Side-chain choices in a minibinder against a HEPN domain-containing protein

The target is a HEPN domain-containing protein, or one domain of it: MREEARLLWEQALEDLKTAEVLIEVKRYYASVFFSQQAAEKALKALYIEVKREFPPKTHSLLRLSNELGIKDEEIIDAVLDLNPEYIVTRYPDAANEVPAKIYNERIAVEHLEKAKKVIEFCRQKLGL

The starting design is a minibinder of 91 residues: MSVKEKLVELMKKLVKIITKIFPDIDKKKVAEAIKKIESFGAREDITDASIKKAPNHMDPFDELDSILDSAFNNDDPIGLLKKIGDFIKRQ

Backbone model:
Amino acid sequence: MREEARLLWEQALEDLKTAEVLIEVKRYYASVFFSQQAAEKALKALYIEVKREFPPKTHSLLRLSNELGIKDEEIIDAVLDLNPEYIVTRYPDAANEVPAKIYNERIAVEHLEKAKKVIEFCRQKLGL
Amino acid sequence: MSVKEKLVELMKKLVKIITKIFPDIDKKKVAEAIKKIESFGAREDITDASIKKAPNHMDPFDELDSILDSAFNNDDPIGLLKKIGDFIKRQ
């Protein structure tokens, strides 16, 4: 595996651990953010190994999945749910509710499990 | 899923998030946006190869994602729905 891909893959695994720890300490919005980040880095690691190119500078999981030719509906469902969380976890809504008050344990666990599915898909494709 | 199907699902997700951010949005305008998305999905002339980038060459998925960034930076939910409609119209 190329060094750039290996570094992204290793950081994806660290971000997944961070998302899990953040659930245990009740920082649910931050857990969801790191679940999205873990999936993003895993898809970028896969992108380097499959395409032999640097990944686009994007946070769109759907763009990455599309350029990787991913068609698995379970993986695309996970990507769809994680995709907006790069932005939505970081800003108050129109009612001025902060993400820290909006997100709960159930939501964070759901996103963590979806990030795990994306990472396991990438792991299998990488032969790890 | 095809590129068209992924775009349809993304646009539906964006409308849902917009209505959550702006709960007082005109529900008739939301329904109109959903109808446009569904009509786009039903177009058989739209293929993976026919999907157009923005005039500035922005990727279609990045273009649609940028609507969320706009949602948190201005107070015009009808304008956000219009951006989705404009994306569809360009195709």

The site is largely helical. It runs from the target's Leu62, Arg63 and Asn66, past Ile76 and Leu80, to Pro84, Ile87 and a loop bearing Tyr91 and Ala94. The binder faces it with helices 1 and 3 and nearby loops, and every edit below is made in the binder. All structures here are predictions, and binding outcomes are inferred from them without any measurement.

The first design carries F61V in helix 3, where Phe61 rests against the target's Leu62, Arg63 and Asn66. The result is a large predicted loss. The binder no longer has a reliable placement, perhaps because a short, branched valine cannot cover the surface that the ring spans.

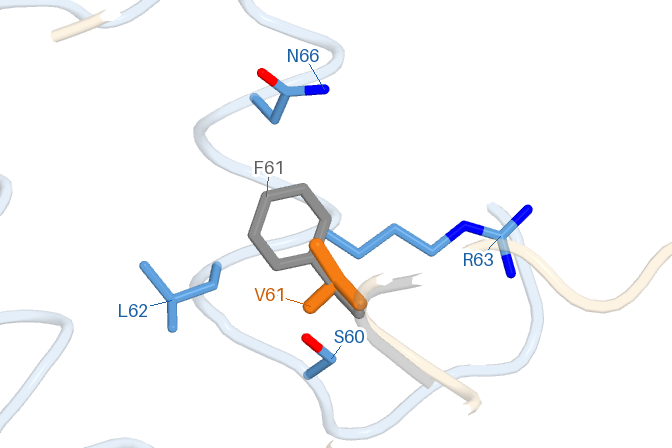
F61V overlaid on the earlier pose near target Leu62, Arg63 and Asn66, with the old side chain gray, the new one orange and target residues blue. Here and below, any dashes link polar atoms that lie close in one sampled model; the text follows the consensus of the predictions, so the two can differ.

K6Y+D59Q+L68V alters separate parts of the starting interface. Lys6 in helix 1 touches target Ile76 and hydrogen-bonds to the target backbone at Ile70, loop residue Asp59 pairs with target Arg63, and Leu68 in helix 3 covers target Pro84 and Ile87. The design ranks far lower. Its position on the target is uncertain, and no single edit can be blamed.

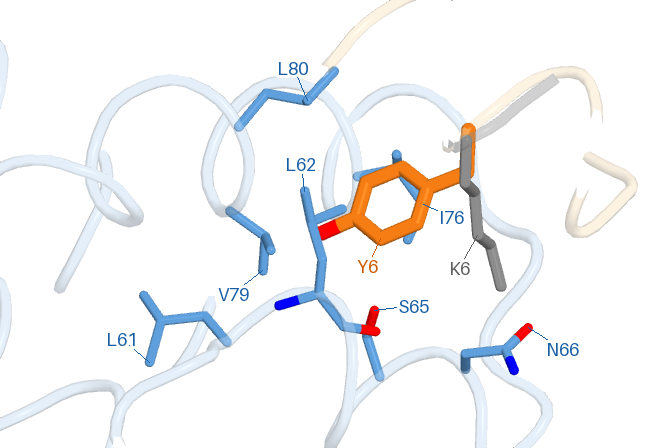
K6Y overlaid on the earlier pose near target Leu62, Asn66, Ile76 and Leu80.

F61Q offers a flexible amide in place of the ring lying on target Leu62, Arg63 and Asn66. The modelled interaction gets much weaker, with no dependable bound arrangement. Glutamine is longer than valine, so the two results together suggest that this position needs a broad nonpolar face, and that reach alone is insufficient.

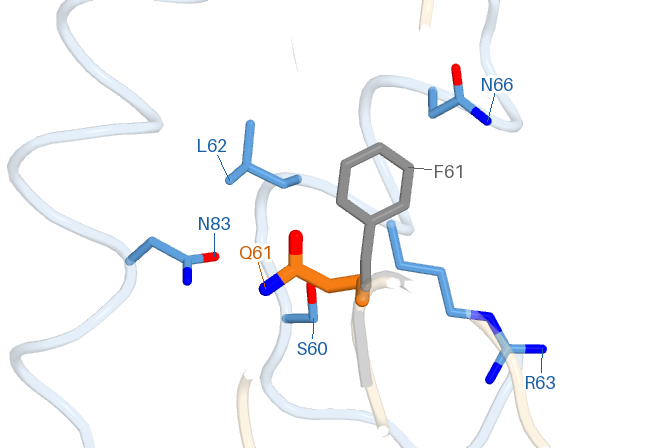
F61Q overlaid on the earlier pose near target Leu62, Arg63 and Asn66.

In F72L+D75K, leucine replaces a helix 3 ring that contacts target Ile87, Val88 and Tyr91, while lysine replaces a loop aspartate with no steady partner. This brings a large predicted gain and becomes the best design so far. Leu72 keeps target Val88 and Tyr91, and Lys75 finds no lasting contact. The binder's Asp69 now lies against target Ile87 and Tyr91 and hydrogen-bonds to the latter, although Met1 loses a backbone hydrogen bond to target Lys71 and Leu68 leaves target Pro84. The smaller leucine may let helix 3 settle differently, but the charge reversal could also contribute. Both edits are carried forward.

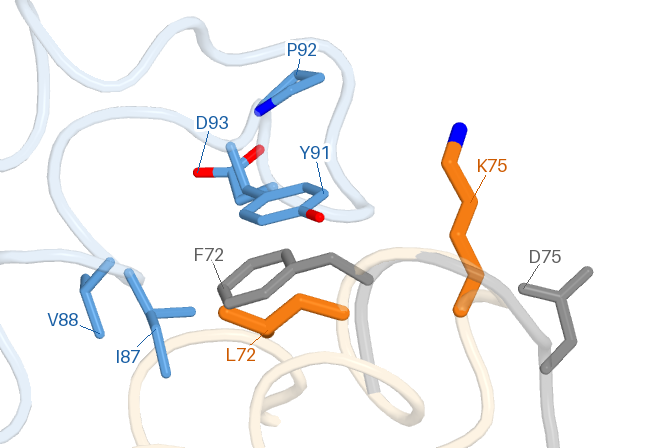
F72L+D75K with target Ile87, Val88 and Tyr91.

E9R reverses the charge of a helix 1 glutamate that leans on target Leu80. It is predicted to be severely damaging, and the complex can no longer be modelled with confidence. The original contact does not explain this, since arginine also has a nonpolar stem to offer a leucine.

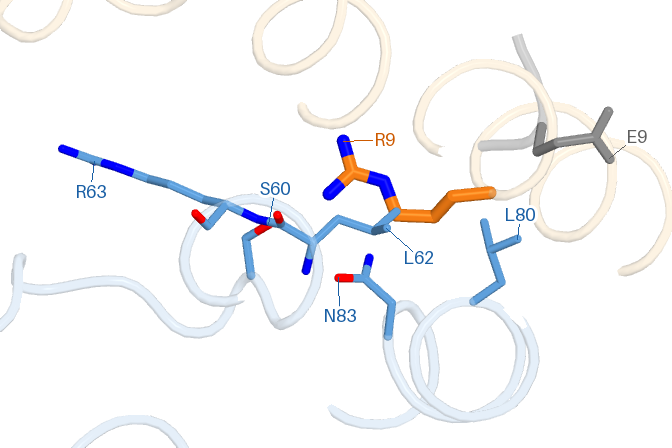
E9R overlaid on the earlier pose near target Leu62, Arg63 and Leu80.

V3Q+K13L also edits helix 1, where Val3 grazes target Asn66 and Lys13 forms a salt bridge with target Asp81 while touching Pro84 on the same target helix. Predicted binding diminishes sharply, leaving no clear pose. Leucine cannot pair with a carboxylate, which is a plausible cause, though the effect of V3Q is not separated.

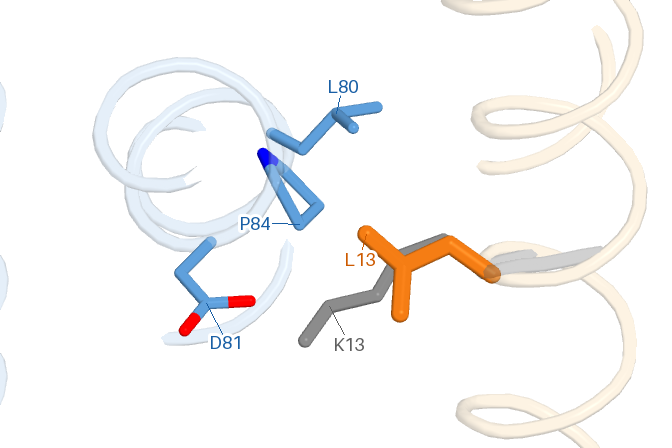
K13L overlaid on the earlier pose near target Leu80, Asp81 and Pro84.

F61L+D69F removes one ring from helix 3 and adds another. Phe61 covers target Leu62, Arg63 and Asn66, and Asp69 touches target Ile87 and hydrogen-bonds to target Tyr91. The design ranks far below the best design so far and has no trustworthy placement. Reduced coverage at position 61, loss of the hydrogen-bond acceptor at 69, or both could be responsible.

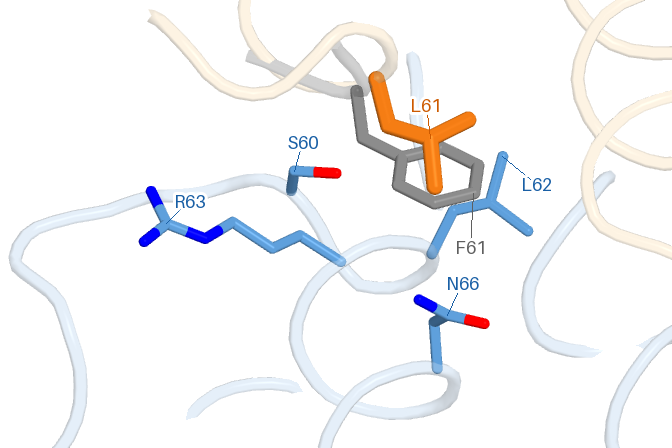
F61L with target Leu62, Arg63 and Asn66.

E9P+D62H replaces the glutamate on target Leu80 and a helix 3 aspartate that hydrogen-bonds to target Thr58 and forms a salt bridge with target Arg63. A large predicted loss follows, with the bound geometry unresolved. Proline tends to disrupt helices and histidine lacks aspartate's negative charge, so either edit might account for it.

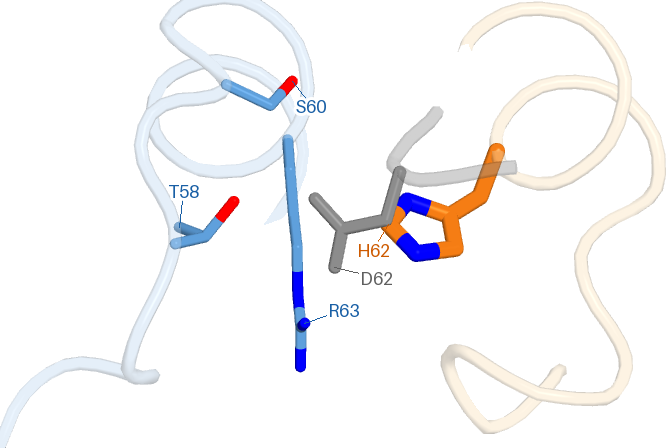
D62H overlaid on the earlier pose near target Thr58, Ser60 and Arg63.

N73K lengthens a helix 3 side chain that sits against target Tyr91. The edit is predicted to be tolerated, with about the same rank, and Asn73 stays. Lysine touches the same ring, which suggests that this contact does not depend on the amide.

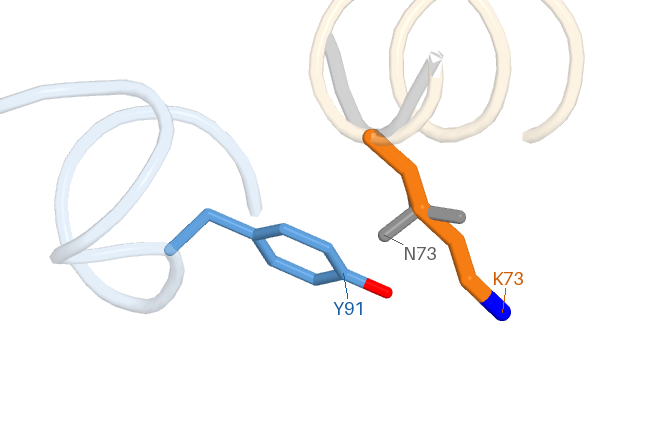
N73K with target Tyr91.

L10Y puts an aromatic side chain in helix 1, where Leu10 contacts target Leu62. The modelled interaction gets stronger, and Tyr10 joins the best design so far. It retains target Leu62, extends to target Leu80, Asn83 and Pro84, and hydrogen-bonds to that asparagine. The binder's Leu68 also regains target Pro84. Tyrosine probably suits this mixed surface because its ring covers nonpolar groups while its hydroxyl can engage an amide.

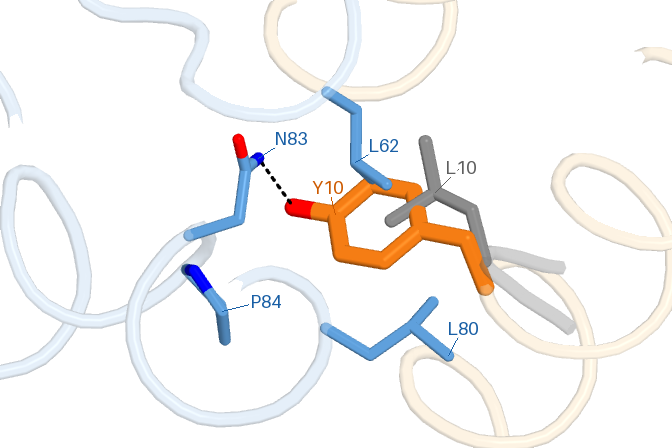
L10Y with target Leu62, Leu80, Asn83 and Pro84.

D65M exchanges a carboxylate for a longer, nonpolar chain in helix 3, where Asp65 hydrogen-bonds to target Asn83 and touches target Ile87. The design ranks lower. Methionine reaches target His59, Ser60, Asn83 and Ile87, but the hydrogen bond is gone. Wider contact apparently does not repay the loss of a matched polar partner.

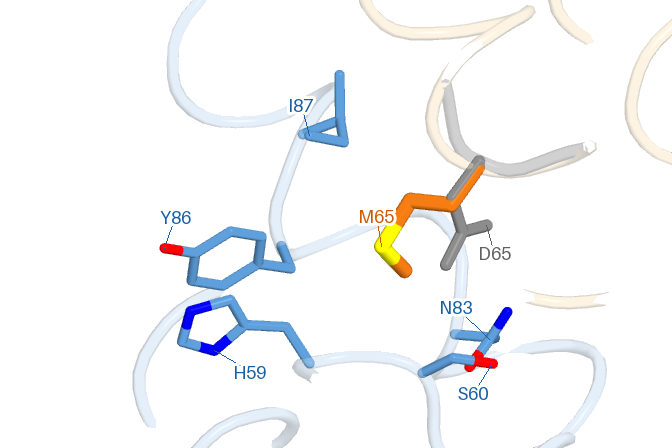
D65M with target His59, Ser60, Asn83 and Ile87.

M1W+V3T changes the binder's amino terminus, where Met1 rests on target Ile76 and Val3 skims target Asn66. Predicted binding is essentially unchanged, and neither edit is kept. Trp1 spreads across target Glu73, Ile76 and Leu80, while the binder's Thr3 and Lys6 both hydrogen-bond to target Asn66. These additions may count for little because they lie at the rim of the interface.

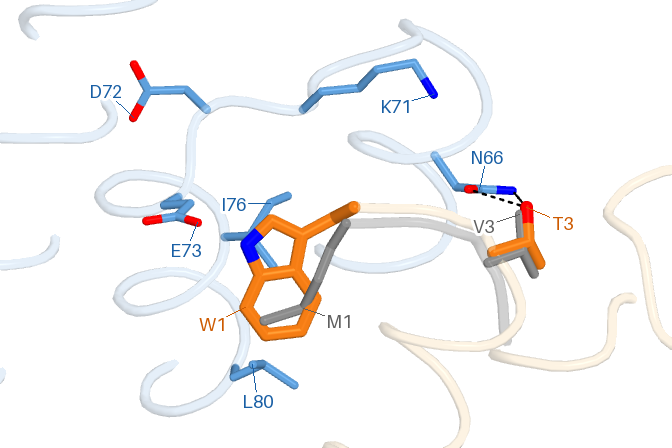
M1W+V3T with target Asn66, Glu73, Ile76 and Leu80.

K6V+P23N+D59Y replaces the lysine on target Ile76, a loop proline without a steady partner, and an aspartate that touches target Arg63 close to the like-charged target Glu67. The design ranks about level and is not carried forward. Tyr59 keeps target Arg63 and hydrogen-bonds to target Asn66, whereas Val6 and Asn23 make only glancing contacts. Elsewhere the binder picks up target Glu73, Ala94 and Ala95. Relief of charge repulsion may be offset by poorer packing at position 6.

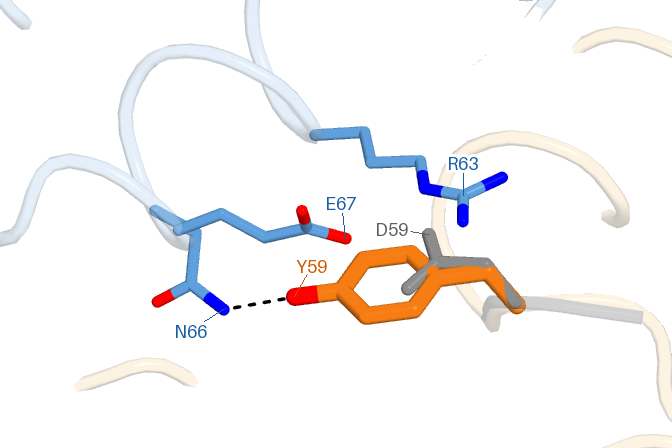
D59Y with target Arg63, Asn66 and Glu67.

K75A trims a loop lysine that only brushes target Ala94. The modelled interaction holds about steady, and Lys75 remains. Ala75 has no stable contact, and the binder's Phe22 loses target Ala94. The positive charge therefore seems dispensable here, although this does not show whether the earlier predicted gain comes from adding Leu72 or removing Asp75.

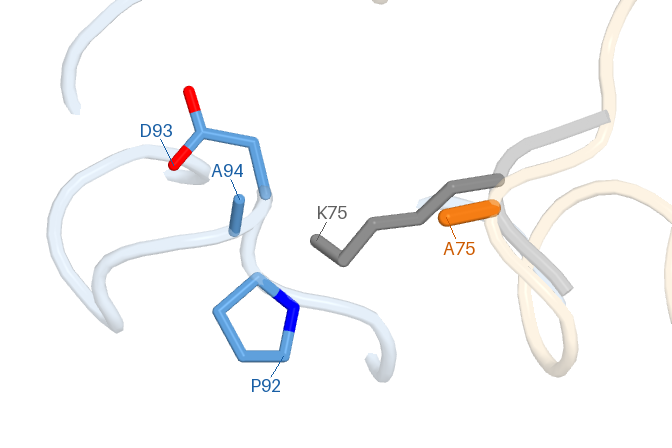
K75A with target Pro92, Asp93 and Ala94.

I17V+I21W+F22V redistributes bulk around the end of helix 1. Ile17 contacts target Pro84, Ile21 lightly meets target Val88, Ala94, Ala95 and Ile102, and Phe22 lies on target Ala94. There is no clear predicted gain or loss, so the edits are left behind. Trp21 now rests on target Ala94, Val17 just reaches target Val88, and Val22 loses contact. The tryptophan may compensate for the two smaller residues.

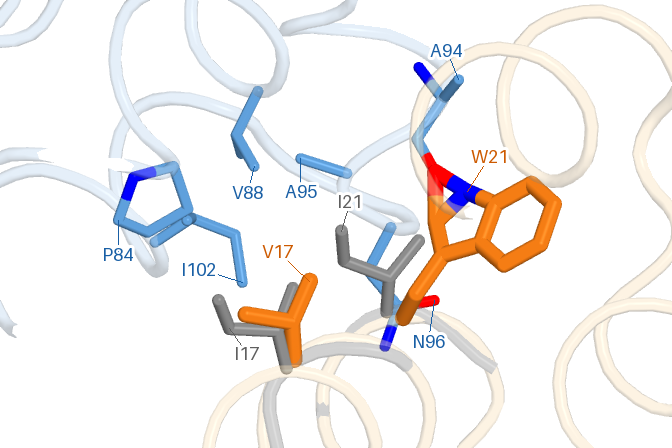
I17V+I21W with target Pro84, Val88, Ala94 and Ala95.

Y10T+D65N+D69M alters the tyrosine and aspartate that hydrogen-bond to target Asn83, along with the aspartate that bonds to target Tyr91. The combination is predicted to diminish binding greatly. All these bonds disappear: Thr10 touches only target Leu62, and Asn65 and Met69 only target Ile87. The binder's Phe22 and Asn73 lose their contacts too. Loss of polar pairing and ring coverage is the likely cause, though each edit's share is unknown.

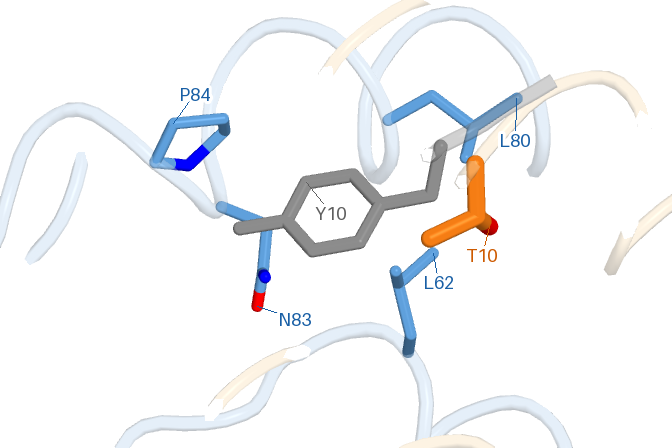
Y10T with target Leu62, Leu80, Asn83 and Pro84.

M1Q+K13E+D69L replaces the methionine on target Ile76, the lysine paired with target Asp81, and the aspartate bonded to target Tyr91. The modelled interaction becomes far weaker, and no convincing complex emerges. Glu13 could repel target Asp81, and the Leu69 side chain cannot accept a hydrogen bond, but neither effect is isolated from the other or from M1Q.

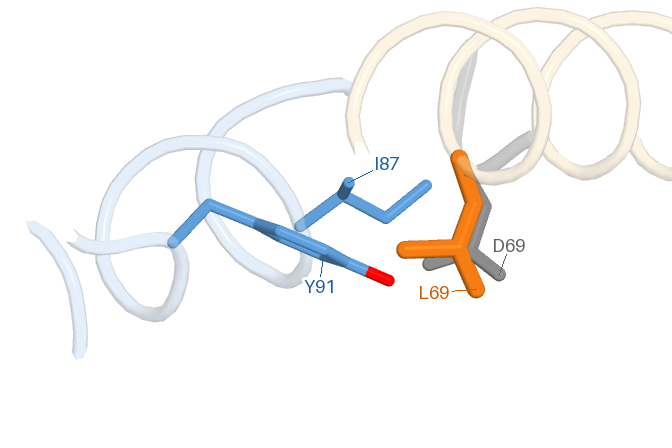
D69L overlaid on the earlier pose near target Ile87 and Tyr91.

K6I+D69E+N73K changes the lysine on target Ile76, the aspartate against target Ile87 and Tyr91, and the asparagine that also meets that tyrosine. The set is predicted to be advantageous and is kept. Ile6 and Lys73 retain their predecessors' partners. Glu69 preserves the packing and the hydrogen bond to target Tyr91 while adding a salt bridge to target Arg90, and Leu72 gains target Ala94. Glutamate's extra methylene plausibly brings the charge within reach of the arginine. N73K alone is neutral in an earlier background, but K6I may share the credit.

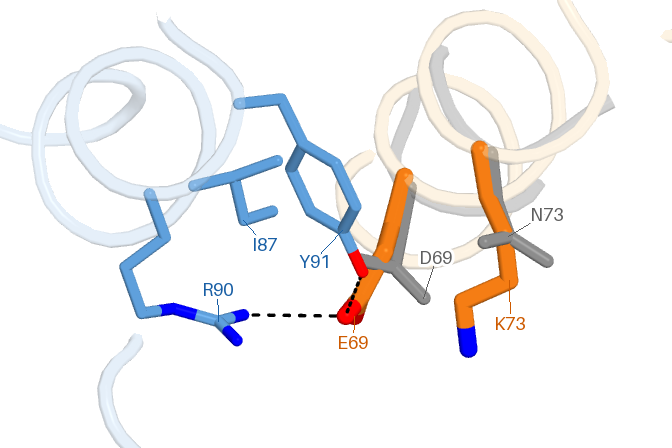
D69E+N73K with target Ile87, Arg90 and Tyr91.

The best design overall thus carries K6I+L10Y+D69E+F72L+N73K+D75K. It ranks far higher than the start, and its interface is predicted with confidence: MSVKEILVEYMKKLVKIITKIFPDIDKKKVAEAIKKIESFGAREDITDASIKKAPNHMDPFDELDSILESALKNKDPIGLLKKIGDFIKRQ

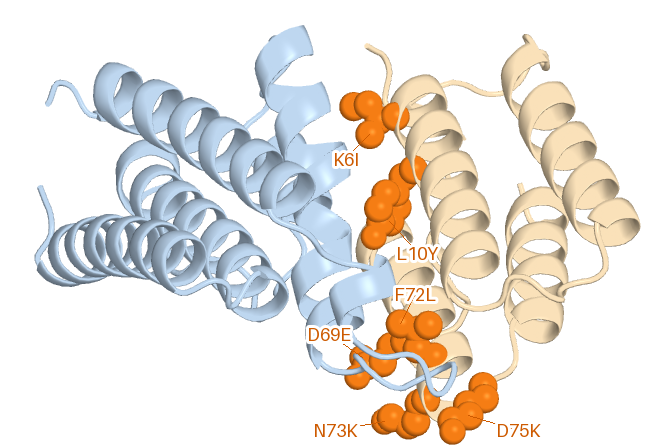
The whole final complex, with the target pale blue, the binder pale orange and side chains that differ from the start as orange spheres.

Against this target, the predictions favor nonpolar packing interleaved with matched polar groups. On binder helix 1, they favor tyrosine at position 10, spanning target Leu62, Leu80 and Pro84 and bonding to target Asn83. Glutamate is preferred to arginine at 9, and combined edits point to keeping lysine at 13 opposite target Asp81.

On binder helix 3, they favor phenylalanine at 61 over target Leu62, Arg63 and Asn66, and aspartate at 65 for target Asn83. With less certainty, because the edits come in groups, they favor aspartate at 62 for target Thr58 and Arg63, glutamate at 69 for target Arg90 and Tyr91, and leucines at 68 and 72 along the target surface from Pro84 to Tyr91.

Binder positions 73 and 75 appear permissive, and extra bulk at 1 or 21 brings no evident predicted benefit in the combinations tried. The changes to avoid are a small or polar residue at 61, proline within helix 1, loss of the positive charge at 13, and nonpolar replacements for the acids at 65 and 69, even when the replacement touches more of the target.